Interviewer: The target is thiamine phosphate synthase from Sphingobacterium: MIVIISEQVVENEIETMRQLLQHDILLHIRRPFISPSEFESFTKELGTEYLDRLVVHQQHALAVKVGISRLHFNSSDRKNGLHLKYQETSTCSTSTHSIAEFNSLGAYWSYAFLSPIYPSISKQGYGLGNAVLKDLPQRTNHSCKLIALGGIHKDIIQEALDAGADDVAMLGSIWQAKDPVSYLESCLSKVEL

The starting minibinder is: QEQEERERKRREFEKEMKEFEEFMKEMEEEAAKKSGEDQEKMREQIFRLGSGMIDEIYEKFFD

Co-folded model of the target and the binder:
């Protein structure tokens, strides 16, 4: 199970993240607007005992310097080869937006997001024609784990796994929940059954 | 130029998140007018919609 953190700062965020990390999860840090000093303060405040379960989307060089070995490169970063200088020192993940793109990934990648799995109704029609759940049977790449992302909430986790995802990633449902920790716990109990 | 584009992207993201928050507030106000099981069902639908919209906004801006 993967949890992506919110770009917005919320009260007690650090303590909430520590509580989430009591469970066997990876925490993806996707904060494109974070400064280097804010990033260093964040990792120090969270605690050094958690660094091996963080996956960092920005500040890759600084992340390695402070002892984080899991890095994420979005599809643009991957196409530009930004991951290549970390091949020997880091476990890397990436993002994909079609099953064809996912199928093209080499064995270098530990896992990749496939998004959006479930469309939402929005005023601009986001997700229309971009819902990739129906394309999962076309998967041919099993050297990289497939992580379903986009519209994931408690009641559809099993459907995503049954369709062929190896795991799921959650963002909006976790941080929209009144109690993110209790929400994660309810998600984990559903997967066991 | 990169810095200007990044700052513009940040402002656009913040505007969309504000519009999203206002929309969710309006939906919750409609839910508050209901009672019992109808209220709970509407709140569940609002939660699912909000979760998907957050994910789409982040996908649009941050891949």
């Amino acid at each position: 199970m993967i949890v992506i953190i919110s770009e917005q700062v919320v009260e007690n965020e650090i303590e909430t993240m520590r509580q989430l990390l009591q469970h066997d999860i990876l925490l993806h840090i996707r904060r494109p607007f974070i400064s280097p000093s804010e990033f260093e303060s964040f990792t120090k405040e969270l605690g050094t005992e958690y660094l091996d379960r963080l996956v960092v989307h920005q500040q890759h060089a600084l992340a390695v310097k402070v002892g984080i070995s899991r890095l994420h490169f979005n599809s643009s970063d991957r196409k530009n080869g930004l991951h290549l200088k970390y091949q020997e020192t880091s476990t890397c993940s990436t993002s994909t937006h079609s099953i064809a793109e996912f199928n093209s990934l080499g064995a270098y990648w530990s896992y990749a997001f496939l998004s959006p799995i479930y469309p939402s109704i929005s005023k601009q029609g986001y997700g229309l024609g971009n819902a990739v759940l129906k394309d999962l049977p076309q998967r041919t790449n099993h050297s990289c784990k497939l992580i379903a992302l986009g519209g994931i909430h408690k009641d559809i986790i099993q459907e995503a796994l049954d369709a062929g995802a190896d795991d799921v990633a959650m963002l909006g449902s976790i941080w929209q929940a009144k109690d993110p920790v209790s929400y994660l716990e309810s998600c984990l109990s559903k997967v066991e059954l | 130029q990169e810095q200007e584009e990044r700052e513009r992207k940040r402002r656009e993201f913040e505007k969309e998140m504000k519009e999203f928050e206002e929309f969710m507030k309006e939906m919750e106000e409609e839910a508050a007018k209901k009672s019992g099981e109808d209220q709970e069902k509407m709140r569940e639908q609002i939660f699912r919609l909000g979760s998907g919209m957050i994910d789409e906004i982040y996908e649009k801006f941050f891949d």

Designer: All structures and binding outcomes here are computed, not measured.

Interviewer: What do the binder mutations S51N and D63N do?

Designer: They are predicted to be severely damaging. In the parent sequence, S51 on helix 2 hydrogen-bonds to target Q176, and terminal D63 to target H97. The new design has no reliable placement on the target, leaving the cause unclear.

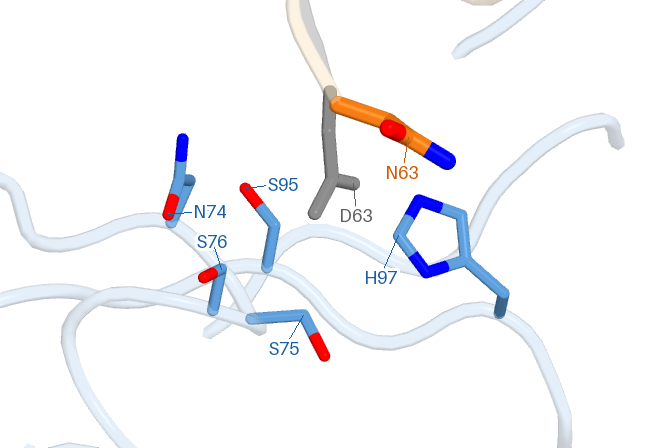
D63N near target N74, S95 and H97, with the old side chain gray, the new one orange and target residues blue. Throughout, dashed lines are the polar contacts of just the one model drawn; a bond that most other predictions lack is treated as absent in the text.

Interviewer: And S51N with Y58R?

Designer: This design is expected to be a weaker binder, again of uncertain position. Y58, on helix 2, normally lies against target E7, R30 and L171. Arginine might be repelled by R30, but S51N could also be responsible.

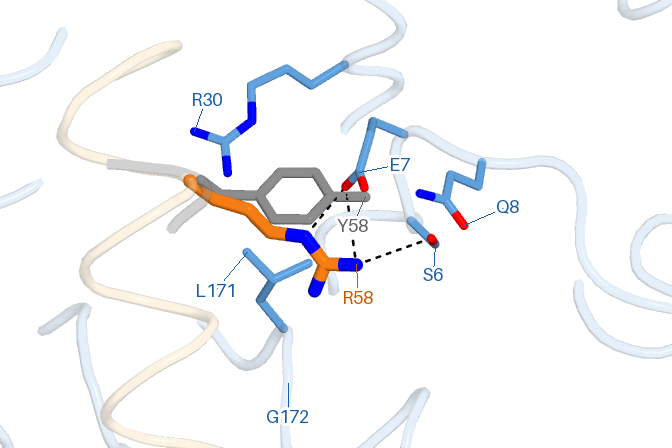
Y58R beside target E7, R30 and L171.

Interviewer: What about F47Y and R48I on helix 2?

Designer: Both together are predicted to be tolerated. Tyrosine keeps phenylalanine's contacts with target S173, Q176, A177 and Y183, and hydrogen-bonds to the S173 backbone. Isoleucine gives up the salt bridge to target D155 but still meets H153.

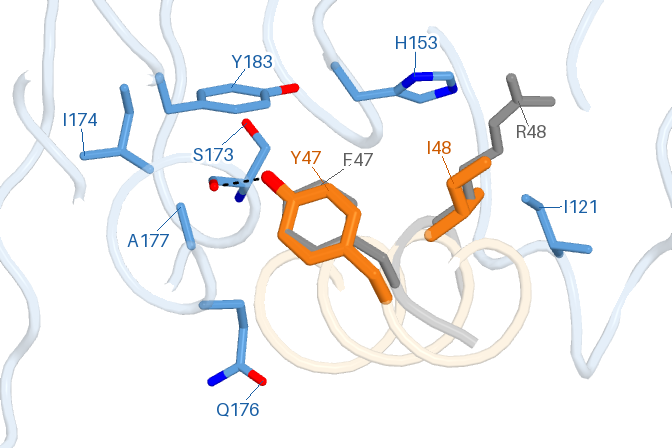
F47Y and R48I near target H153, S173 and Y183.

Interviewer: How do M53Y and Y58L fare?

Designer: The prediction is that they are damaging. Binder M53, on helix 2, only grazes target S120 and I121, while Y58 hydrogen-bonds to the target's E7 backbone. Leucine cannot make that bond, but with no dependable model of the complex, neither mutation can be singled out.

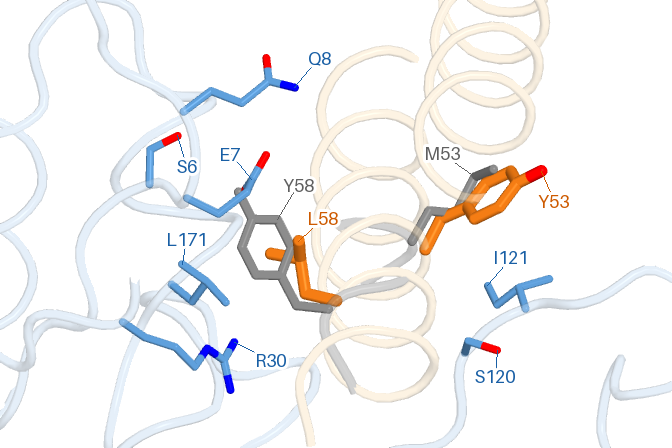
Y58L and M53Y with target E7, R30, S120 and I121.

Interviewer: What if F47A accompanies E59D?

Designer: A weaker binder is expected, and its placement is unresolved. Alanine removes the ring resting on target Y183. Aspartate may be too short for the hydrogen bonds that E59, on helix 2, makes to target H97 and S115.

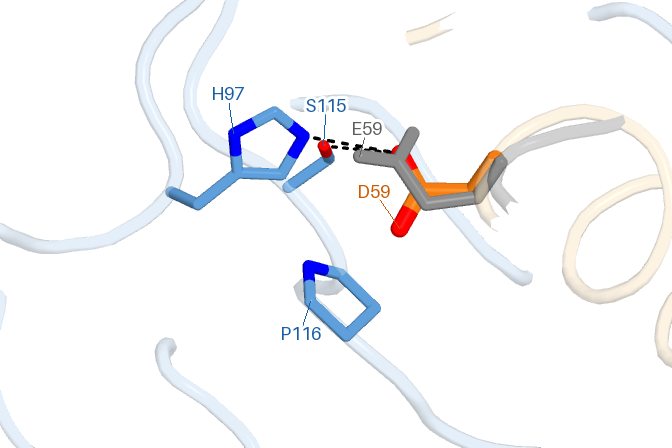
E59D near target H97 and S115.

Interviewer: And R48Q with K60V?

Designer: These are predicted to be tolerated. Glutamine stays against target H153 without the D155 salt bridge, again suggesting that the bridge is dispensable. On helix 2, K60 has no lasting target contact, and valine just brushes target Y126.

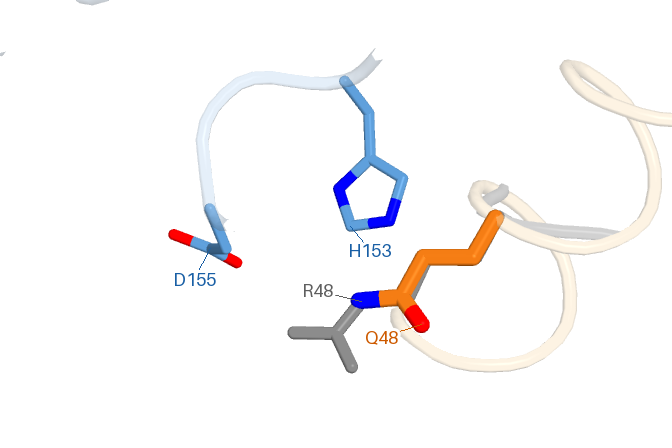
R48Q beside target H153 and D155.

Interviewer: What follows from F47L and E56D?

Designer: Predicted binding is essentially unchanged, even though leucine loses most of the ring's contacts. At binder position 56 on helix 2, the shorter aspartate lets go of target S122 and Y126 but hydrogen-bonds to S120 and the I121 backbone.

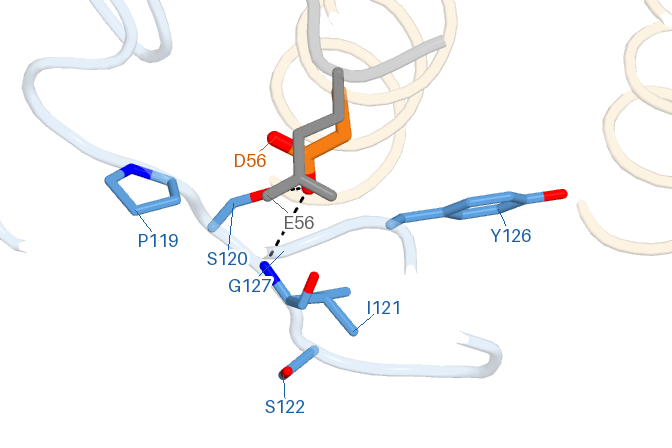
E56D along the target loop containing S120, I121 and S122.

Interviewer: On helix 1, what about R10W and M24H?

Designer: The pair is predicted to be tolerated. Tryptophan keeps arginine's contact with target F33 and adds E7, while binder Y58 loses its hydrogen bond to E7, perhaps offsetting the gain. Residue 24 only skims target Q176 either way.

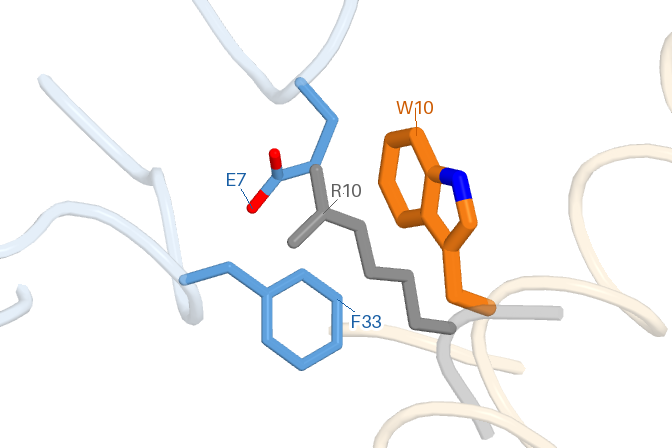
R10W near target E7 and F33.

Interviewer: And S51V with I54V on helix 2?

Designer: This is expected to be a stronger binder, and it becomes the parent sequence. V51 trades serine's hydrogen bond to target Q176 for close contact with G151, G172 and S173. V54 stays on target G172, exchanging L171 for Q176. Glycines leave backbone exposed, which compact nonpolar side chains plausibly cover well, though the two contributions cannot be separated.

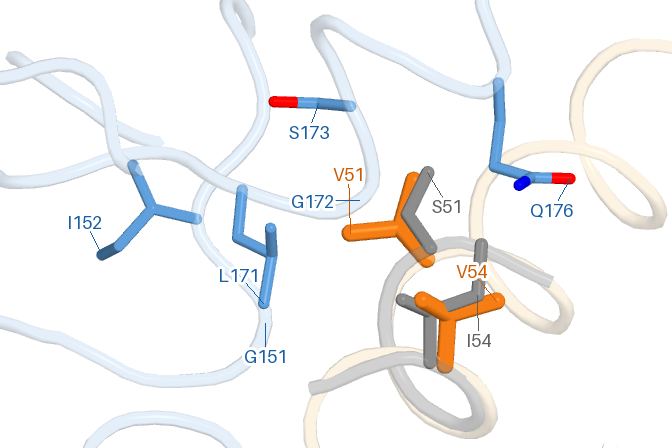
S51V and I54V near target G151, G172, S173 and Q176.

Interviewer: What happens with L49I and D55N, also on helix 2?

Designer: They are predicted to be highly damaging, with no trustworthy bound arrangement. Binder L49 touches target S122, and D55 hydrogen-bonds to the backbone of G151 and G172. Backbone NH groups in glycine-rich loops often cradle anions, so a neutral amide may be a poor substitute.

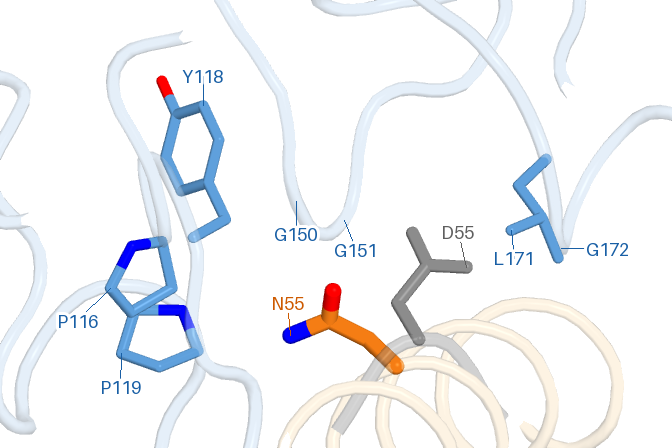
D55N among target G150, G151 and G172.

Interviewer: How about F13I and D55T?

Designer: A much weaker binder is expected, and it finds no clear position. F13, on helix 1, normally leans on target E7. Threonine lacks aspartate's charge and reach toward the target glycines, a plausible cause, although F13I may contribute.

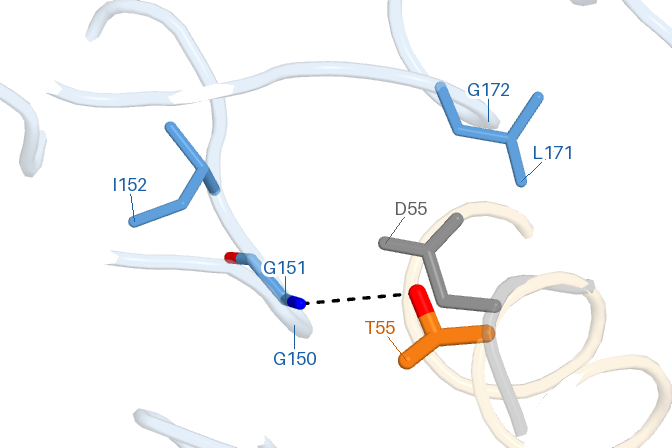
D55T near target G150, G151 and G172.

Interviewer: And E59I with K60R?

Designer: The combination is predicted to be advantageous and is carried forward. Isoleucine replaces hydrogen bonds to target H97 and S115 with packing against S115, P116 and L149, while R60, like the lysine, makes no consistent contact. That suggests a patch suited to a hydrophobic side chain, though I59 never appears without R60.

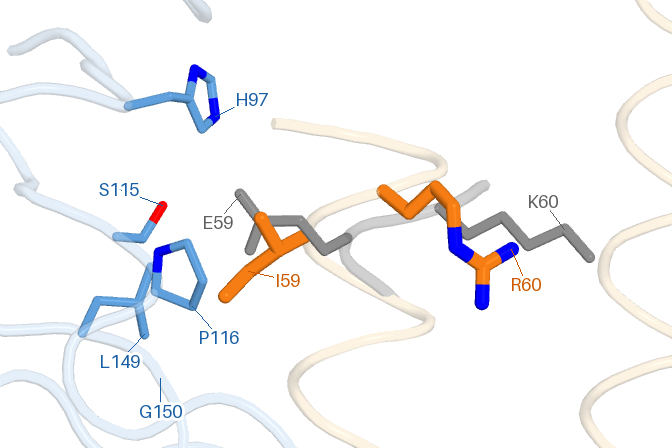
E59I and K60R, with target H97, S115, P116 and L149.

Interviewer: What do F13L and F47R do?

Designer: They are predicted to be very damaging. L13 leaves target E7 and hardly reaches F33. R47 loses the contacts with target S173, A177 and Y183. Leucine also loses these in a tolerated design, so arginine's charge or the mutation at 13 may matter more.

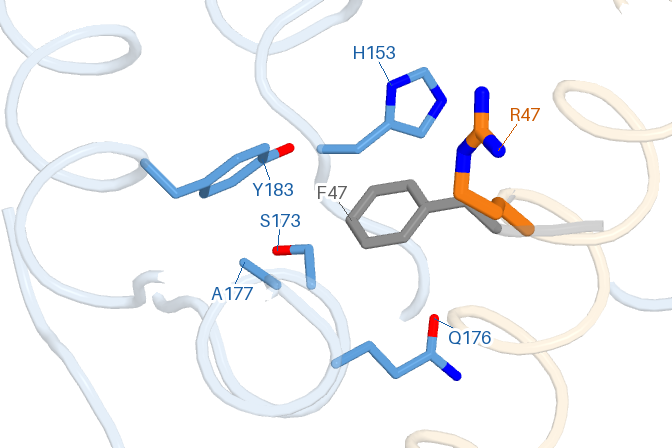
F47R near target S173, Q176, A177 and Y183.

Interviewer: And D55V with Y58R?

Designer: The expectation is a far weaker binder, with no credible placement. Valine's side chain cannot hydrogen-bond to target G151 and G172, and arginine puts positive charge where tyrosine meets target R30. Either could hurt.

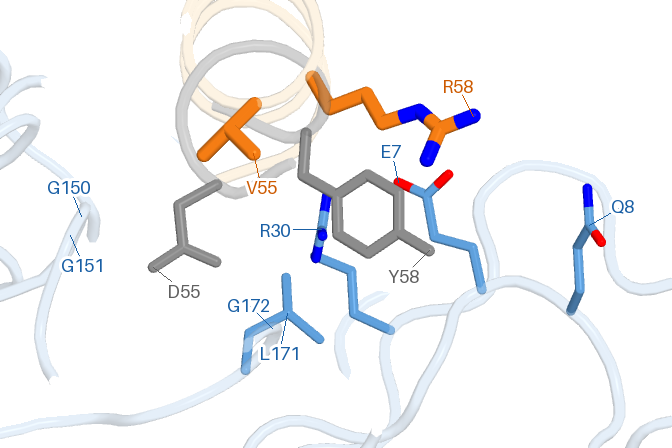
Y58R and D55V near target R30, G151 and G172.

Interviewer: What about R6K and R48T?

Designer: They are predicted to be tolerated. On helix 1, lysine still touches target F33 but loses arginine's hydrogen bond to its backbone. Threonine keeps the contact with target H153, and losing the D155 salt bridge again appears to cost little.

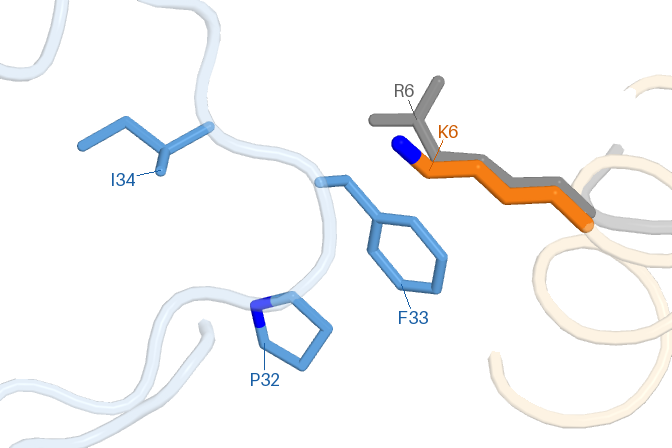
R6K beside target P32 and F33.

Interviewer: How do E56Y and Y58G fare?

Designer: Together they are predicted to be advantageous, giving a new parent sequence. E56 by now scarcely reaches target S120, whereas tyrosine lies against both S120 and P116, and aromatic rings pair well with proline. Glycine surrenders Y58's packing and its hydrogen bonds to target S6 and E7, while binder F13 gains Q8 and F62 gains E7. The new contacts may outweigh the loss, but glycine's own effect is unknown.

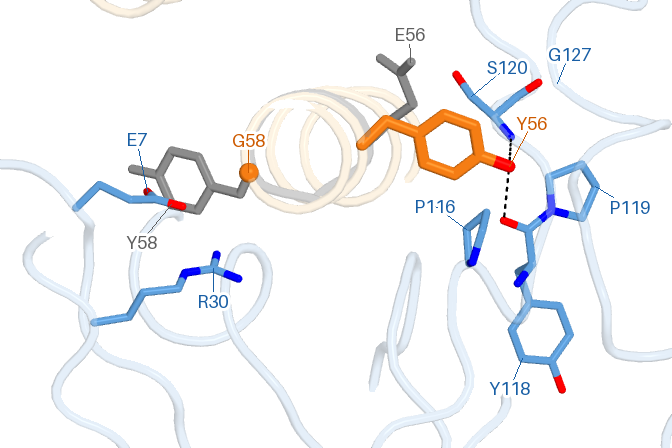
Y58G and E56Y with target E7, R30, P116 and S120.

Interviewer: And F13Y with Q39R?

Designer: These are predicted to be tolerated, with no real gain. Tyrosine preserves the ring's contacts with target E7 and Q8 and adds a hydrogen bond to E7. Residue 39, on helix 2, forms no stable target contact before or after.

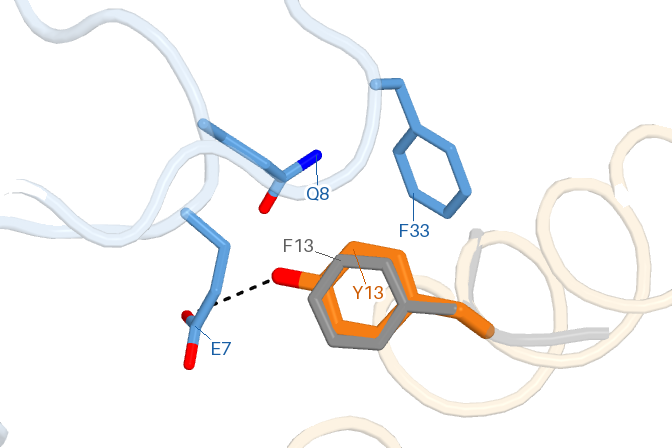
F13Y near target E7 and Q8.

Interviewer: Which design comes out best overall?

Designer: The one carrying S51V, I54V, E56Y, Y58G, E59I and K60R. It has a confidently modelled interface and is expected to be a much stronger binder than the starting design.

Its sequence is: QEQEERERKRREFEKEMKEFEEFMKEMEEEAAKKSGEDQEKMREQIFRLGVGMVDYIGIRFFD

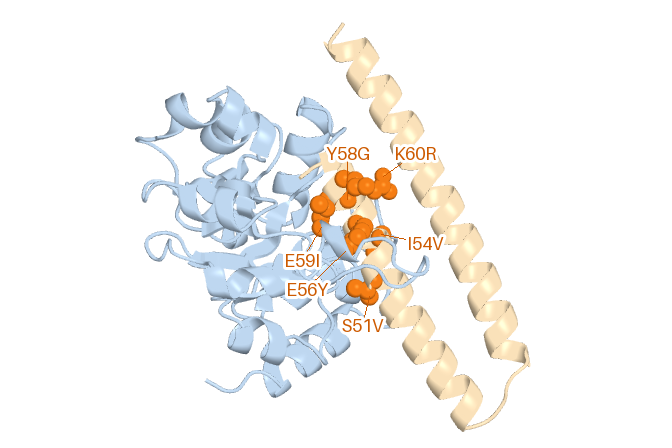
The final complex, with the target pale blue, the binder pale orange and side chains that differ from the start as orange spheres.

Interviewer: What does this target want from a binder?

Designer: The predictions favor an interface carried mainly by helix 2, with aspartate at 55 facing the backbone of target G151 and G172. Around it, they favor valines at 51 and 54, tyrosine at 56 against target P116 and S120, and isoleucine at 59 against P116 and L149. Binder position 47, by target Y183, accepts an aromatic ring or leucine, and 13 appears to suit a ring beside target E7 and Q8. Binder F62 rests on target P32 and F33, and D63 pairs with R30. Position 48 is permissive, and 58 can be glycine alongside Y56.

The predictions argue against replacing D55, and against asparagine at 51, alanine or arginine at 47, and arginine or leucine at 58. Every mutation comes paired with another, so these preferences remain inferences.